Interviewer: The target is DnaJ homolog subfamily C member 13 from Culex pipiens.

Target sequence: MASATAASAASGARENVDLECFLVTKHSWKGKYKRIFSIGSTGVSTYNLDKFDLTNRWQYNEVVSVLPNKSGNTAYEFVLNLRKDKKVDTIKLSSEYRSEILTSLLKYYKEFSDKPKHITVRTGSA

Starting nanobody, numbered sequentially: QVQLVESGGGLVQAGGSLRLSCAASGSIFGPPIRGWYRQAPGKQRELVAAILAGGRIIYADSVKGRFTLSRDNAKNTVYLQMNSLKPEDTAVYYCNVRSLRDYWGQGTQVTVSS

Folding the sequences together gives this model.
């Protein structure tokens, strides 16, 4: 219900705006969870499905790679590799929209990344 | 700066139907997420249905197959068609627009009697 802040809208372009969102399944050691995966103006975000509360957010400069799963048993899986400090965390996701997600991520990364770095985003075949 | 006007709530017998409307006015930057939430007494607010940025529609499991979210872009309005209503659907329904900011309607009561 309560949104945290109208007051911080002043800086404009640096606030995140969700540009394209997709239903995904997050694969974790506890199980599988539905999430909303969002590609936005500052980076990527995940939200829980039931309350649409933010569960994670990463800036574009924290994204190392986004790769489809090469496994022969692919169920529309892709891996998001993220950098926090010196650690690389791995998030496994799946979606029937995998191709669209990877294409949109590359598009918006190129458009909105402040210091473009090489990231590996692959679209197309498994 | 965005104003939301909700309508269509009321009292209905179980098995009946209602259609909620949420008209938005004002300026919205970026593709908004538009949807409906509900809150029953003593419970936390929960998502009912949303049109996501990019146009995809999601539903809570408890309403799939019974509720349909749609929009009329010319009128800047979203609709929630609620069919096969159950007493458990009784709640205050809030429309929401999310973009740079969250905007909320004042809520409309839906009461489903058995």
């Amino acid at each position: 219900m309560a949104s945290a802040t109208a007051a911080s809208a002043a800086s404009g372009a640096r606030e995140n705006v969700d540009l394209e969102c997709f239903l995904v399944t997050k694969h974790s050691w506890k199980g599988k969870y539905k999430r909303i995966f969002s590609i936005g103006s500052t980076g990527v975000s995940t939200y829980n499905l039931d309350k649409f509360d933010l569960t994670n957010r990463w800036q574009y400069n924290e994204v190392v790679s986004v790769l489809p799963n090469k496994s022969g048993n692919t169920a529309y899986e892709f891996v998001l590799n993220l950098r926090k400090d010196k650690k690389v965390d791995t998030i496994k996701l799946s979606s029937e929209y995998r191709s669209e997600i990877l294409t949109s991520l590359l598009k918006y990364y190129k458009e909105f990344s402040d210091k473009p770095k090489h990231i590996t985003v692959r679209t197309g075949s498994a | 700066q965005v104003q939301l006007v909700e309508s269509g709530g009321g009292l209905v017998q179980a098995g009946g139907s209602l259609r909620l409307s949420c008209a938005a006015s004002g300026s919205i930057f970026g593709p908004p997420i538009r949807g409906w939430y509900r809150q029953a007494p003593g419970k936390q607010r929960e998502l009912v249905a949303a049109i996501l940025a990019g146009g995809r529609i999601i539903y809570a499991d408890s309403v799939k197959g019974r509720f349909t979210l749609s929009r009329d872009n010319a009128k800047n309005t979203v609709y929630l068609q609620m069919n096969s209503l159950k007493p458990e659907d009784t709640a205050v329904y809030y429309c929401n627009v999310r973009s740079l900011r969250d905007y909320w309607g004042q809520g409309t009561q839906v009461t489903v009697s058995s």

Designer: Every structure and binding effect here is a computer prediction, not a measurement.

Interviewer: Is Leu100Lys, in the binder's CDR3, a neutral change for binding?

Designer: No, it's predicted to be detrimental. The leucine rests against the target's Glu15 and Val17. Lysine forms a salt bridge with Glu15 but gives up Val17, and an exposed charge pair may not repay that lost hydrophobic contact here. The parent sequence stays.

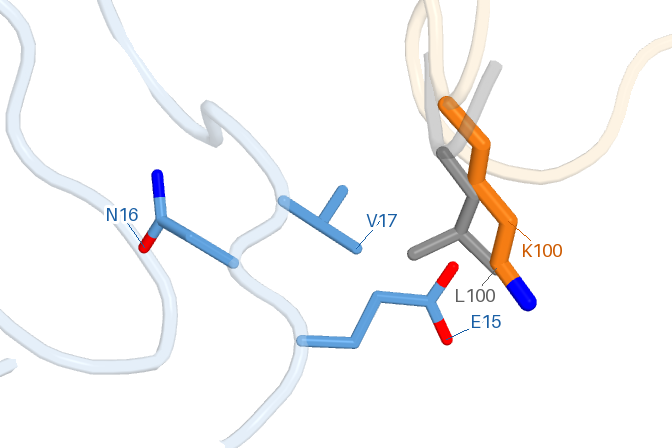
Leu100Lys near target Glu15 and Val17, with the old side chain gray, the new one orange and target residues blue. Dashes in these pictures mark polar contacts in a single prediction; the text counts only contacts that most of the models share.

Interviewer: Is binding worse or better with Pro32Ile and Ile57Thr?

Designer: Worse, in the prediction. In CDR1, Ile32 reaches the target's Asp18, Tyr47 and Phe52, where proline had no steady contact, but the binder's Pro31 loses target Leu19. Position 57 in CDR2 has no lasting contact either way. Neither mutation is kept.

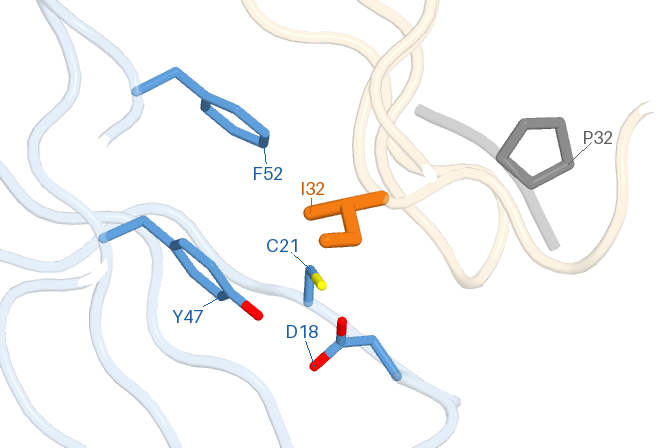
Pro32Ile near target Asp18, Tyr47 and Phe52, with the old binder laid onto the new pose.

Interviewer: How do Pro32Phe, Ile33Met, Ala53Thr and Arg56Tyr alter recognition of the target?

Designer: Predicted recognition worsens sharply, with no reliable binding arrangement. In the parent sequence, Ile33 touches target Phe52, Ala53 pairs its backbone with target Cys21, and Arg56 forms a salt bridge with target Glu20. I can't single out a culprit, and all are dropped.

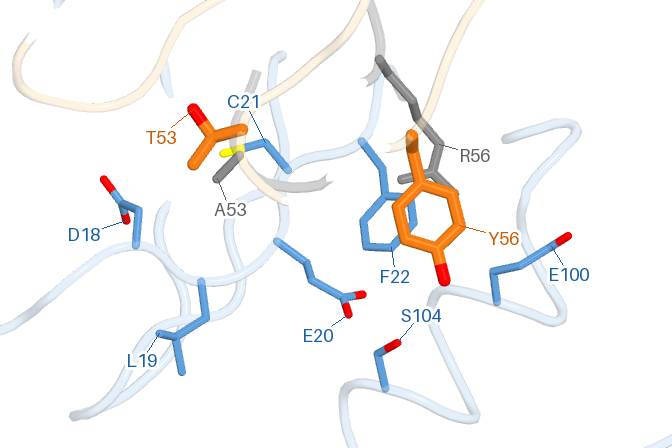
Arg56Tyr and Ala53Thr with target Asp18 through Phe22.

Interviewer: What would you expect from Ala53Ser with Arg56Gly?

Designer: Stronger binding, probably, so this mutant becomes the parent sequence. Ser53 hydrogen-bonds to the target's Cys21 backbone. Gly56 gives up arginine's salt bridge but offers a backbone hydrogen bond to target Tyr97. The pose shifts, bringing the binder's Pro32 against Asp18 and Cys21, and its Leu52 against Leu23. Shedding the long side chain may let CDR2 settle closer, though the mutations share the credit.

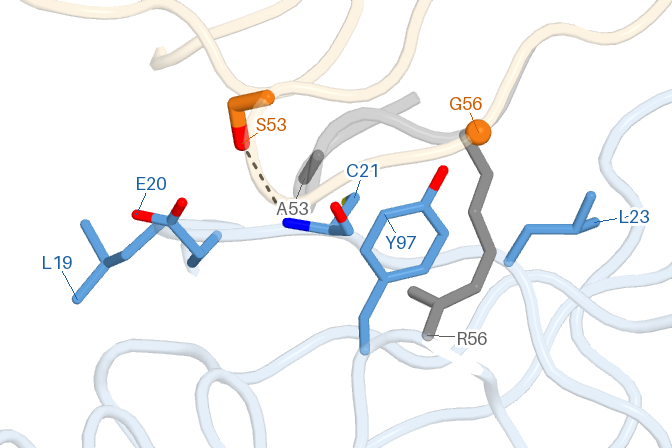
Arg56Gly and Ala53Ser near target Glu20, Cys21 and Tyr97, with the old binder laid onto the new pose.

Interviewer: Is Gly55Leu harmful or helpful to the complex?

Designer: Very harmful, by prediction, so glycine stays. Its backbone pairs with that of target Leu23. Leucine instead contacts the target's Tyr97 and Glu100, and both that pairing and Gly56's bond to Tyr97 disappear. Side-chain contact seems a poor substitute for the lost backbone bonding.

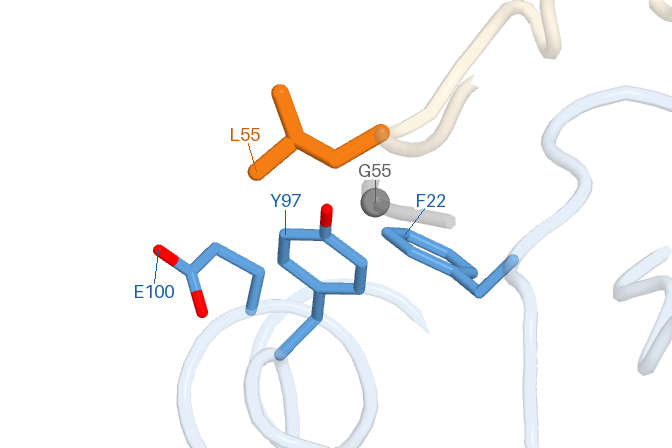
Gly55Leu beside target Phe22, Tyr97 and Glu100.

Interviewer: Is binding better after Pro32Tyr, or not?

Designer: Not. It's predicted to be much worse. Proline sits against the target's Asp18 and Cys21, whereas tyrosine only grazes Cys21, and the binder's Ser53 loses its hydrogen bond. The ring is probably too bulky here, and the parent sequence stands.

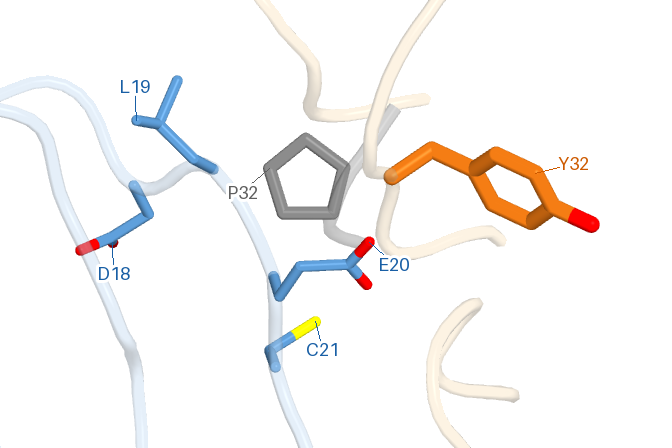
Pro32Tyr beside target Asp18 through Cys21.

Interviewer: Are Ile33Phe, Gly54Leu, Gly56Phe and Asp102Glu neutral together?

Designer: No, they're computed to be detrimental and aren't kept. Phe33 retains target Phe52, and position 102 remains without steady contact. But Leu54 and Phe56 trade the glycines' backbone bonds to target Glu20, Cys21 and Tyr97 for side-chain contact with its Glu100 and Tyr97. The pose moves, and Gly55 loses its pairing with Leu23, suggesting that the bulk displaces CDR2.

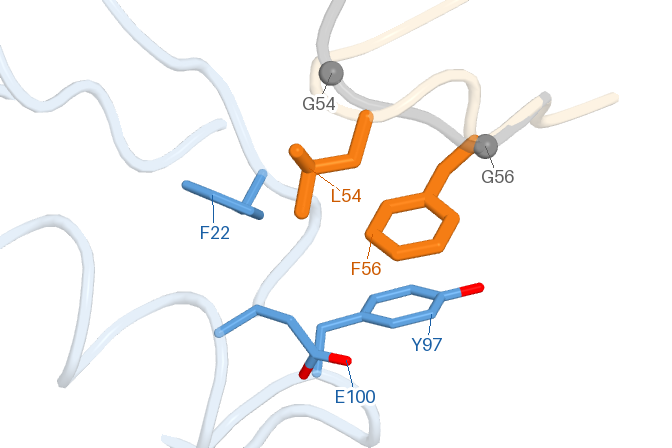
Gly54Leu and Gly56Phe near target Phe22, Tyr97 and Glu100, with the old binder laid onto the new pose.

Interviewer: Is binding worse or better with Gly30Ile, Ala50Ile, Gly56Tyr and Arg98Gln?

Designer: Predicted to be worse, so nothing carries forward. Ile50 gains a firmer hold on target Phe52, but Gln98 only brushes the ring that arginine lay against. Tyr56 swaps the bond to Tyr97 for contact with target Leu23, and Ile30 finds no steady partner. In the shifted pose, the binder's Pro32 and Ile33 lose their contacts too.

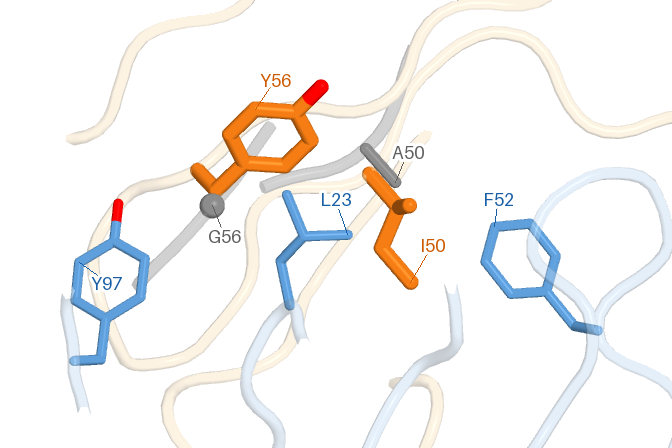
Gly56Tyr and Ala50Ile with target Leu23, Phe52 and Tyr97.

Interviewer: How do Gly54Trp, Ile58Glu, Arg98Met and Leu100Val alter recognition?

Designer: It deteriorates badly in the prediction, leaving no trustworthy pose, and the parent sequence stays. Tryptophan may crowd the spot where Gly54 bonds to target Cys21. Glutamate puts a charge where Ile58 meets the target's hydrophobic Ile36, Leu49 and Phe52. Either could be costly, as could the CDR3 mutations, whose original residues touch Phe52 and Val17.

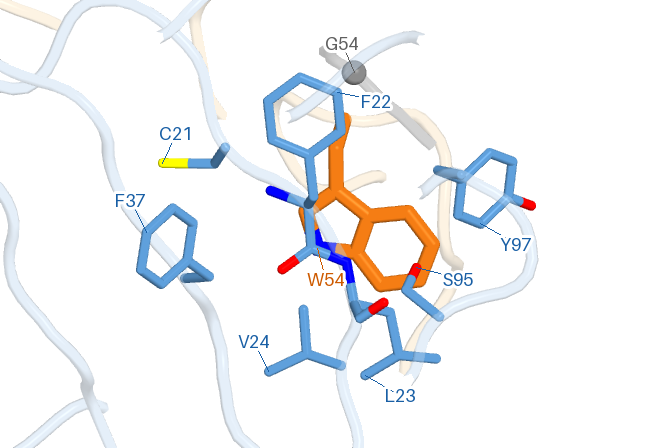
Gly54Trp near target Cys21, Phe22 and Leu23, with the mutant laid onto the earlier design's pose.

Interviewer: What would you expect from Gly30His, Leu52Asp, Ile58Met and Leu100Phe?

Designer: Weaker binding, likely, so they're discarded. The binder's Leu52 nestles among target Cys21, Phe22, Leu23 and Ile36. Aspartate keeps only Leu23, hydrogen-bonding to its backbone, and a charge presumably suits this greasy patch poorly. The binder sits differently, with Met58 leaving Ile36 and Phe52, although His30 meets target Leu19 and Phe100 retains Val17.

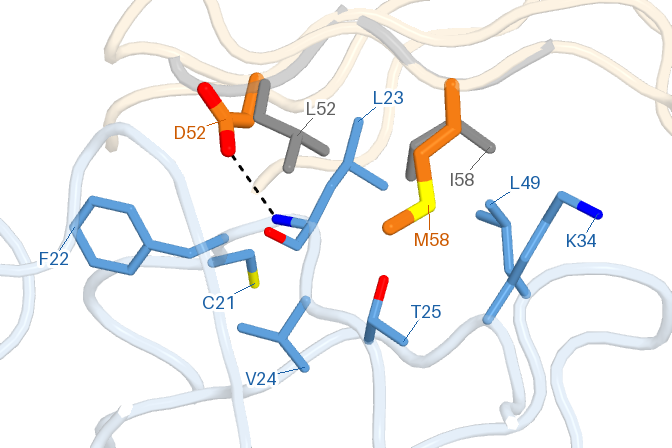
Ile58Met and Leu52Asp near target Leu23, Lys34 and Leu49, with the old binder laid onto the new pose.

Interviewer: Are Pro32Ile, Ile33Ala, Ile57Thr and Leu100Lys harmful or helpful together?

Designer: Helpful, the prediction says, and this is the new parent sequence. Ile32 keeps the target's Asp18 and Cys21 and adds its hydrophobic Ile36. Ala33 still touches target Phe52, Thr57 only skims Leu23, and Lys100 exchanges Val17 for the Glu15 salt bridge.

Interviewer: Didn't most of those fare worse earlier?

Designer: Yes, all but Ile33Ala, which is new. The smaller alanine or the altered CDR2 may now accommodate them, but no mutant separates those possibilities.

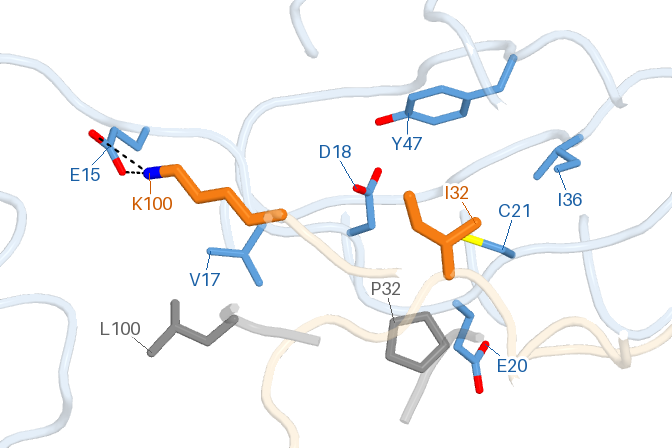
Pro32Ile and Leu100Lys with target Glu15, Asp18, Cys21 and Ile36.

Interviewer: Is binding better after Ile32Leu and Gly54Pro, or not?

Designer: Not. It's modelled as far worse, and both are dropped. Leu32 loses target Ile36. Pro54 touches target Glu20 and Phe22 but loses the backbone pairing with Cys21, plausibly because proline has no amide hydrogen and restricts the loop. Gly56's bond to Tyr97 goes as well.

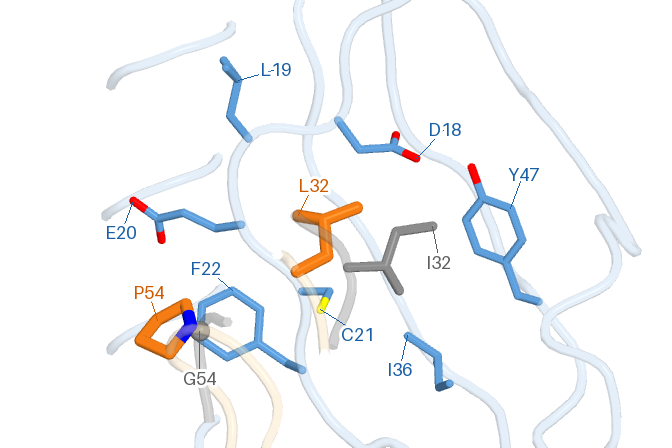
Ile32Leu and Gly54Pro near target Glu20, Cys21, Phe22 and Ile36.

Interviewer: Is Arg34Met a neutral change?

Designer: Yes, predicted binding is about the same. Neither side chain at this CDR1 position steadily contacts the target, so removing the charge probably matters little there. The parent sequence keeps arginine.

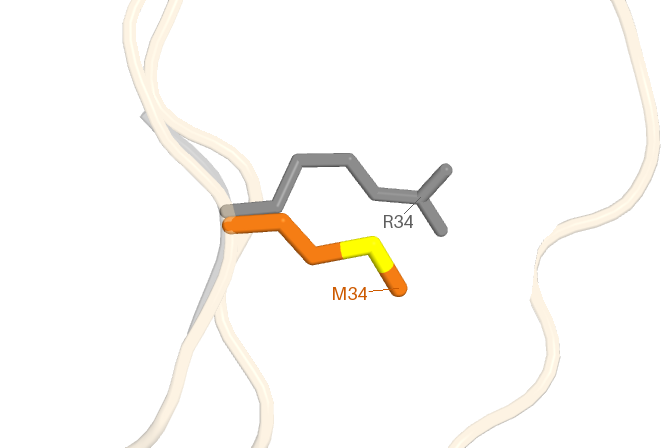
Arg34Met, with no target residue close enough to be drawn.

Interviewer: Is binding worse or better with Pro31Ile?

Designer: Better, as computed, and it joins the parent sequence. Proline grazes target Cys21, while isoleucine lightly touches both Cys21 and Asp18. Such faint contacts don't explain the gain. Removing proline might let CDR1 adopt a more suitable shape.

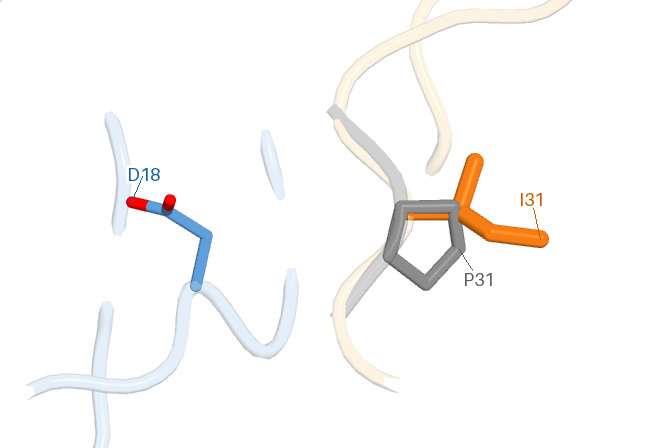
Pro31Ile beside target Asp18.

Interviewer: How does Gly54Ser alter recognition?

Designer: Predicted recognition worsens, so glycine stays. Serine preserves the backbone pairing with target Cys21, hydrogen-bonds to Glu20 and touches Phe22, so the contacts don't account for the loss. Every mutant replacing Gly54 so far fares worse, which suggests the loop needs a backbone shape that glycine adopts most easily.

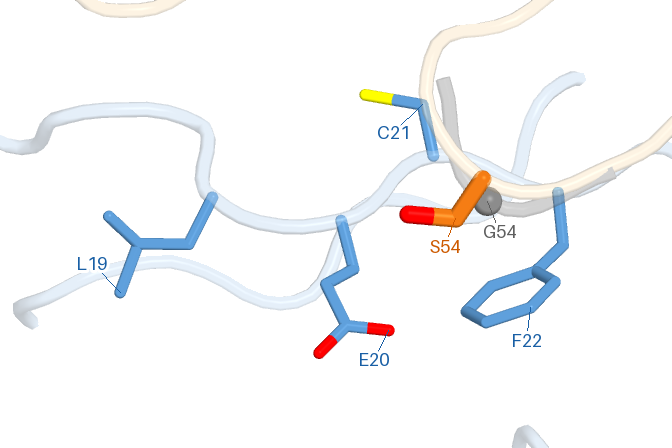
Gly54Ser with target Glu20, Cys21 and Phe22.

Interviewer: What would you expect from Leu52Asp, Gly54Leu, Gly55Trp and Arg98Lys?

Designer: Much weaker binding, likely, with no dependable pose predicted, so none is kept. Together they replace the leucine in the target's hydrophobic patch, the glycines pairing with its Cys21 and Leu23, and the arginine against its Phe52. The damage can't be divided among them.

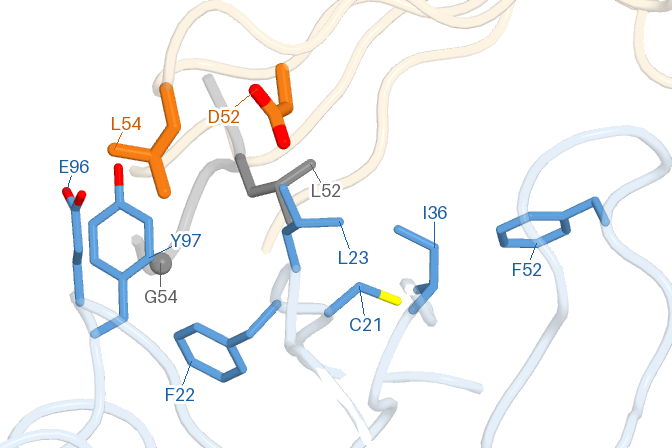
Leu52Asp and Gly54Leu near target Cys21, Phe22, Leu23 and Ile36.

Interviewer: Are Ile31Leu and Gly55Tyr harmful or helpful?

Designer: Neither; they're predicted to be roughly neutral, and the parent sequence stays. Leu31 makes the same light contacts as isoleucine. Tyr55 lies against the target's Phe22, Tyr97 and Glu100, while Gly56 loses its bond to Tyr97. Unlike the earlier Leu55, tyrosine preserves the backbone pairing with Leu23, as well as Cys21. Position 55 can apparently carry bulk if that pairing survives.

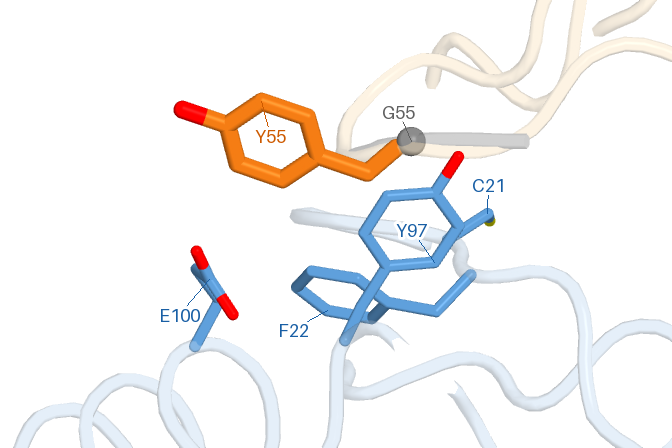
Gly55Tyr with target Cys21, Phe22, Tyr97 and Glu100.

Interviewer: Is binding better after Gly30Ser and Ile58Asn, or not?

Designer: Not. It's predicted to be worse, and neither is adopted. Ser30 gains a hydrogen bond to the target's Asp18 backbone, but Asn58 keeps only Leu49 and loses Phe52. A polar amide probably covers those hydrophobic target residues less well than isoleucine.

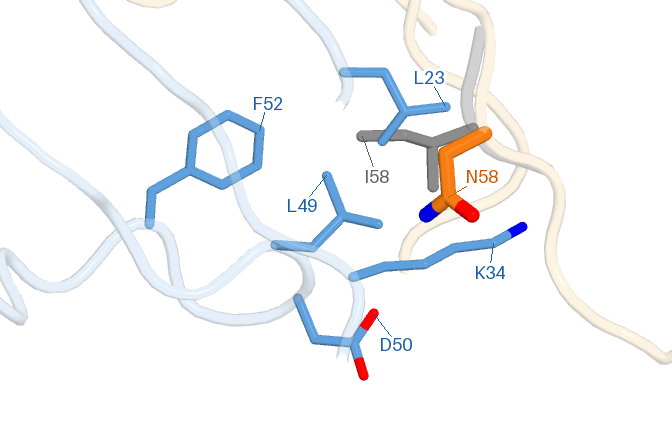
Ile58Asn near target Leu49 and Phe52.

Interviewer: Which design comes out best overall?

Designer: The one carrying Pro31Ile, Pro32Ile, Ile33Ala, Ala53Ser, Arg56Gly, Ile57Thr and Leu100Lys. Its predicted binding is far better than the starting nanobody's, and its interface is modelled with confidence.

Final sequence: QVQLVESGGGLVQAGGSLRLSCAASGSIFGIIARGWYRQAPGKQRELVAAILSGGGTIYADSVKGRFTLSRDNAKNTVYLQMNSLKPEDTAVYYCNVRSKRDYWGQGTQVTVSS

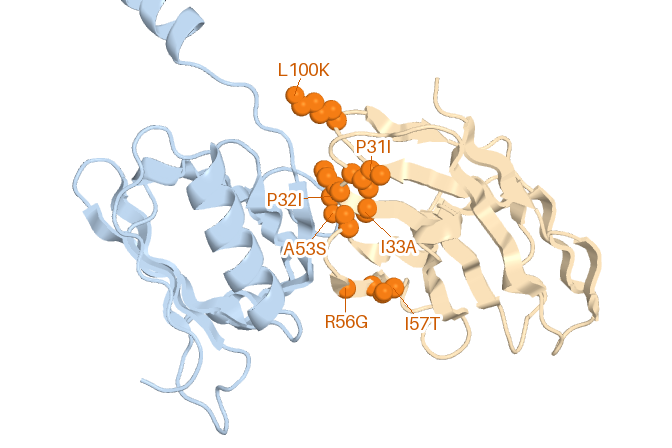
The whole final complex, target pale blue and binder pale orange, with side chains that differ from the start as orange spheres.

Interviewer: What does this target want from a binder?

Designer: The predictions favor a compact CDR2 that hydrogen-bonds along the target strand containing Cys21 and Leu23. Ser53, Gly54 and Gly55 make those bonds, and Gly56 bonds to target Tyr97. Position 54 appears to need glycine, while position 55 can accept tyrosine.

Alongside, they favor aliphatic side chains at binder positions 32, 52 and 58, covering the target's Cys21, Phe22, Leu23, Ile36, Leu49 and Phe52. The binder's Ala33 and Arg98 also meet Phe52, and its Phe29 covers Val17. Isoleucine does better than proline at position 31, and Lys100 pairs with target Glu15, though it appears in an improvement only with other mutations.

The predictions argue against aromatic rings at binder position 32, polar or charged residues at 52 and 58, and bulk that breaks CDR2's backbone bonds, although the evidence at 52 and 58 comes only from combined mutations.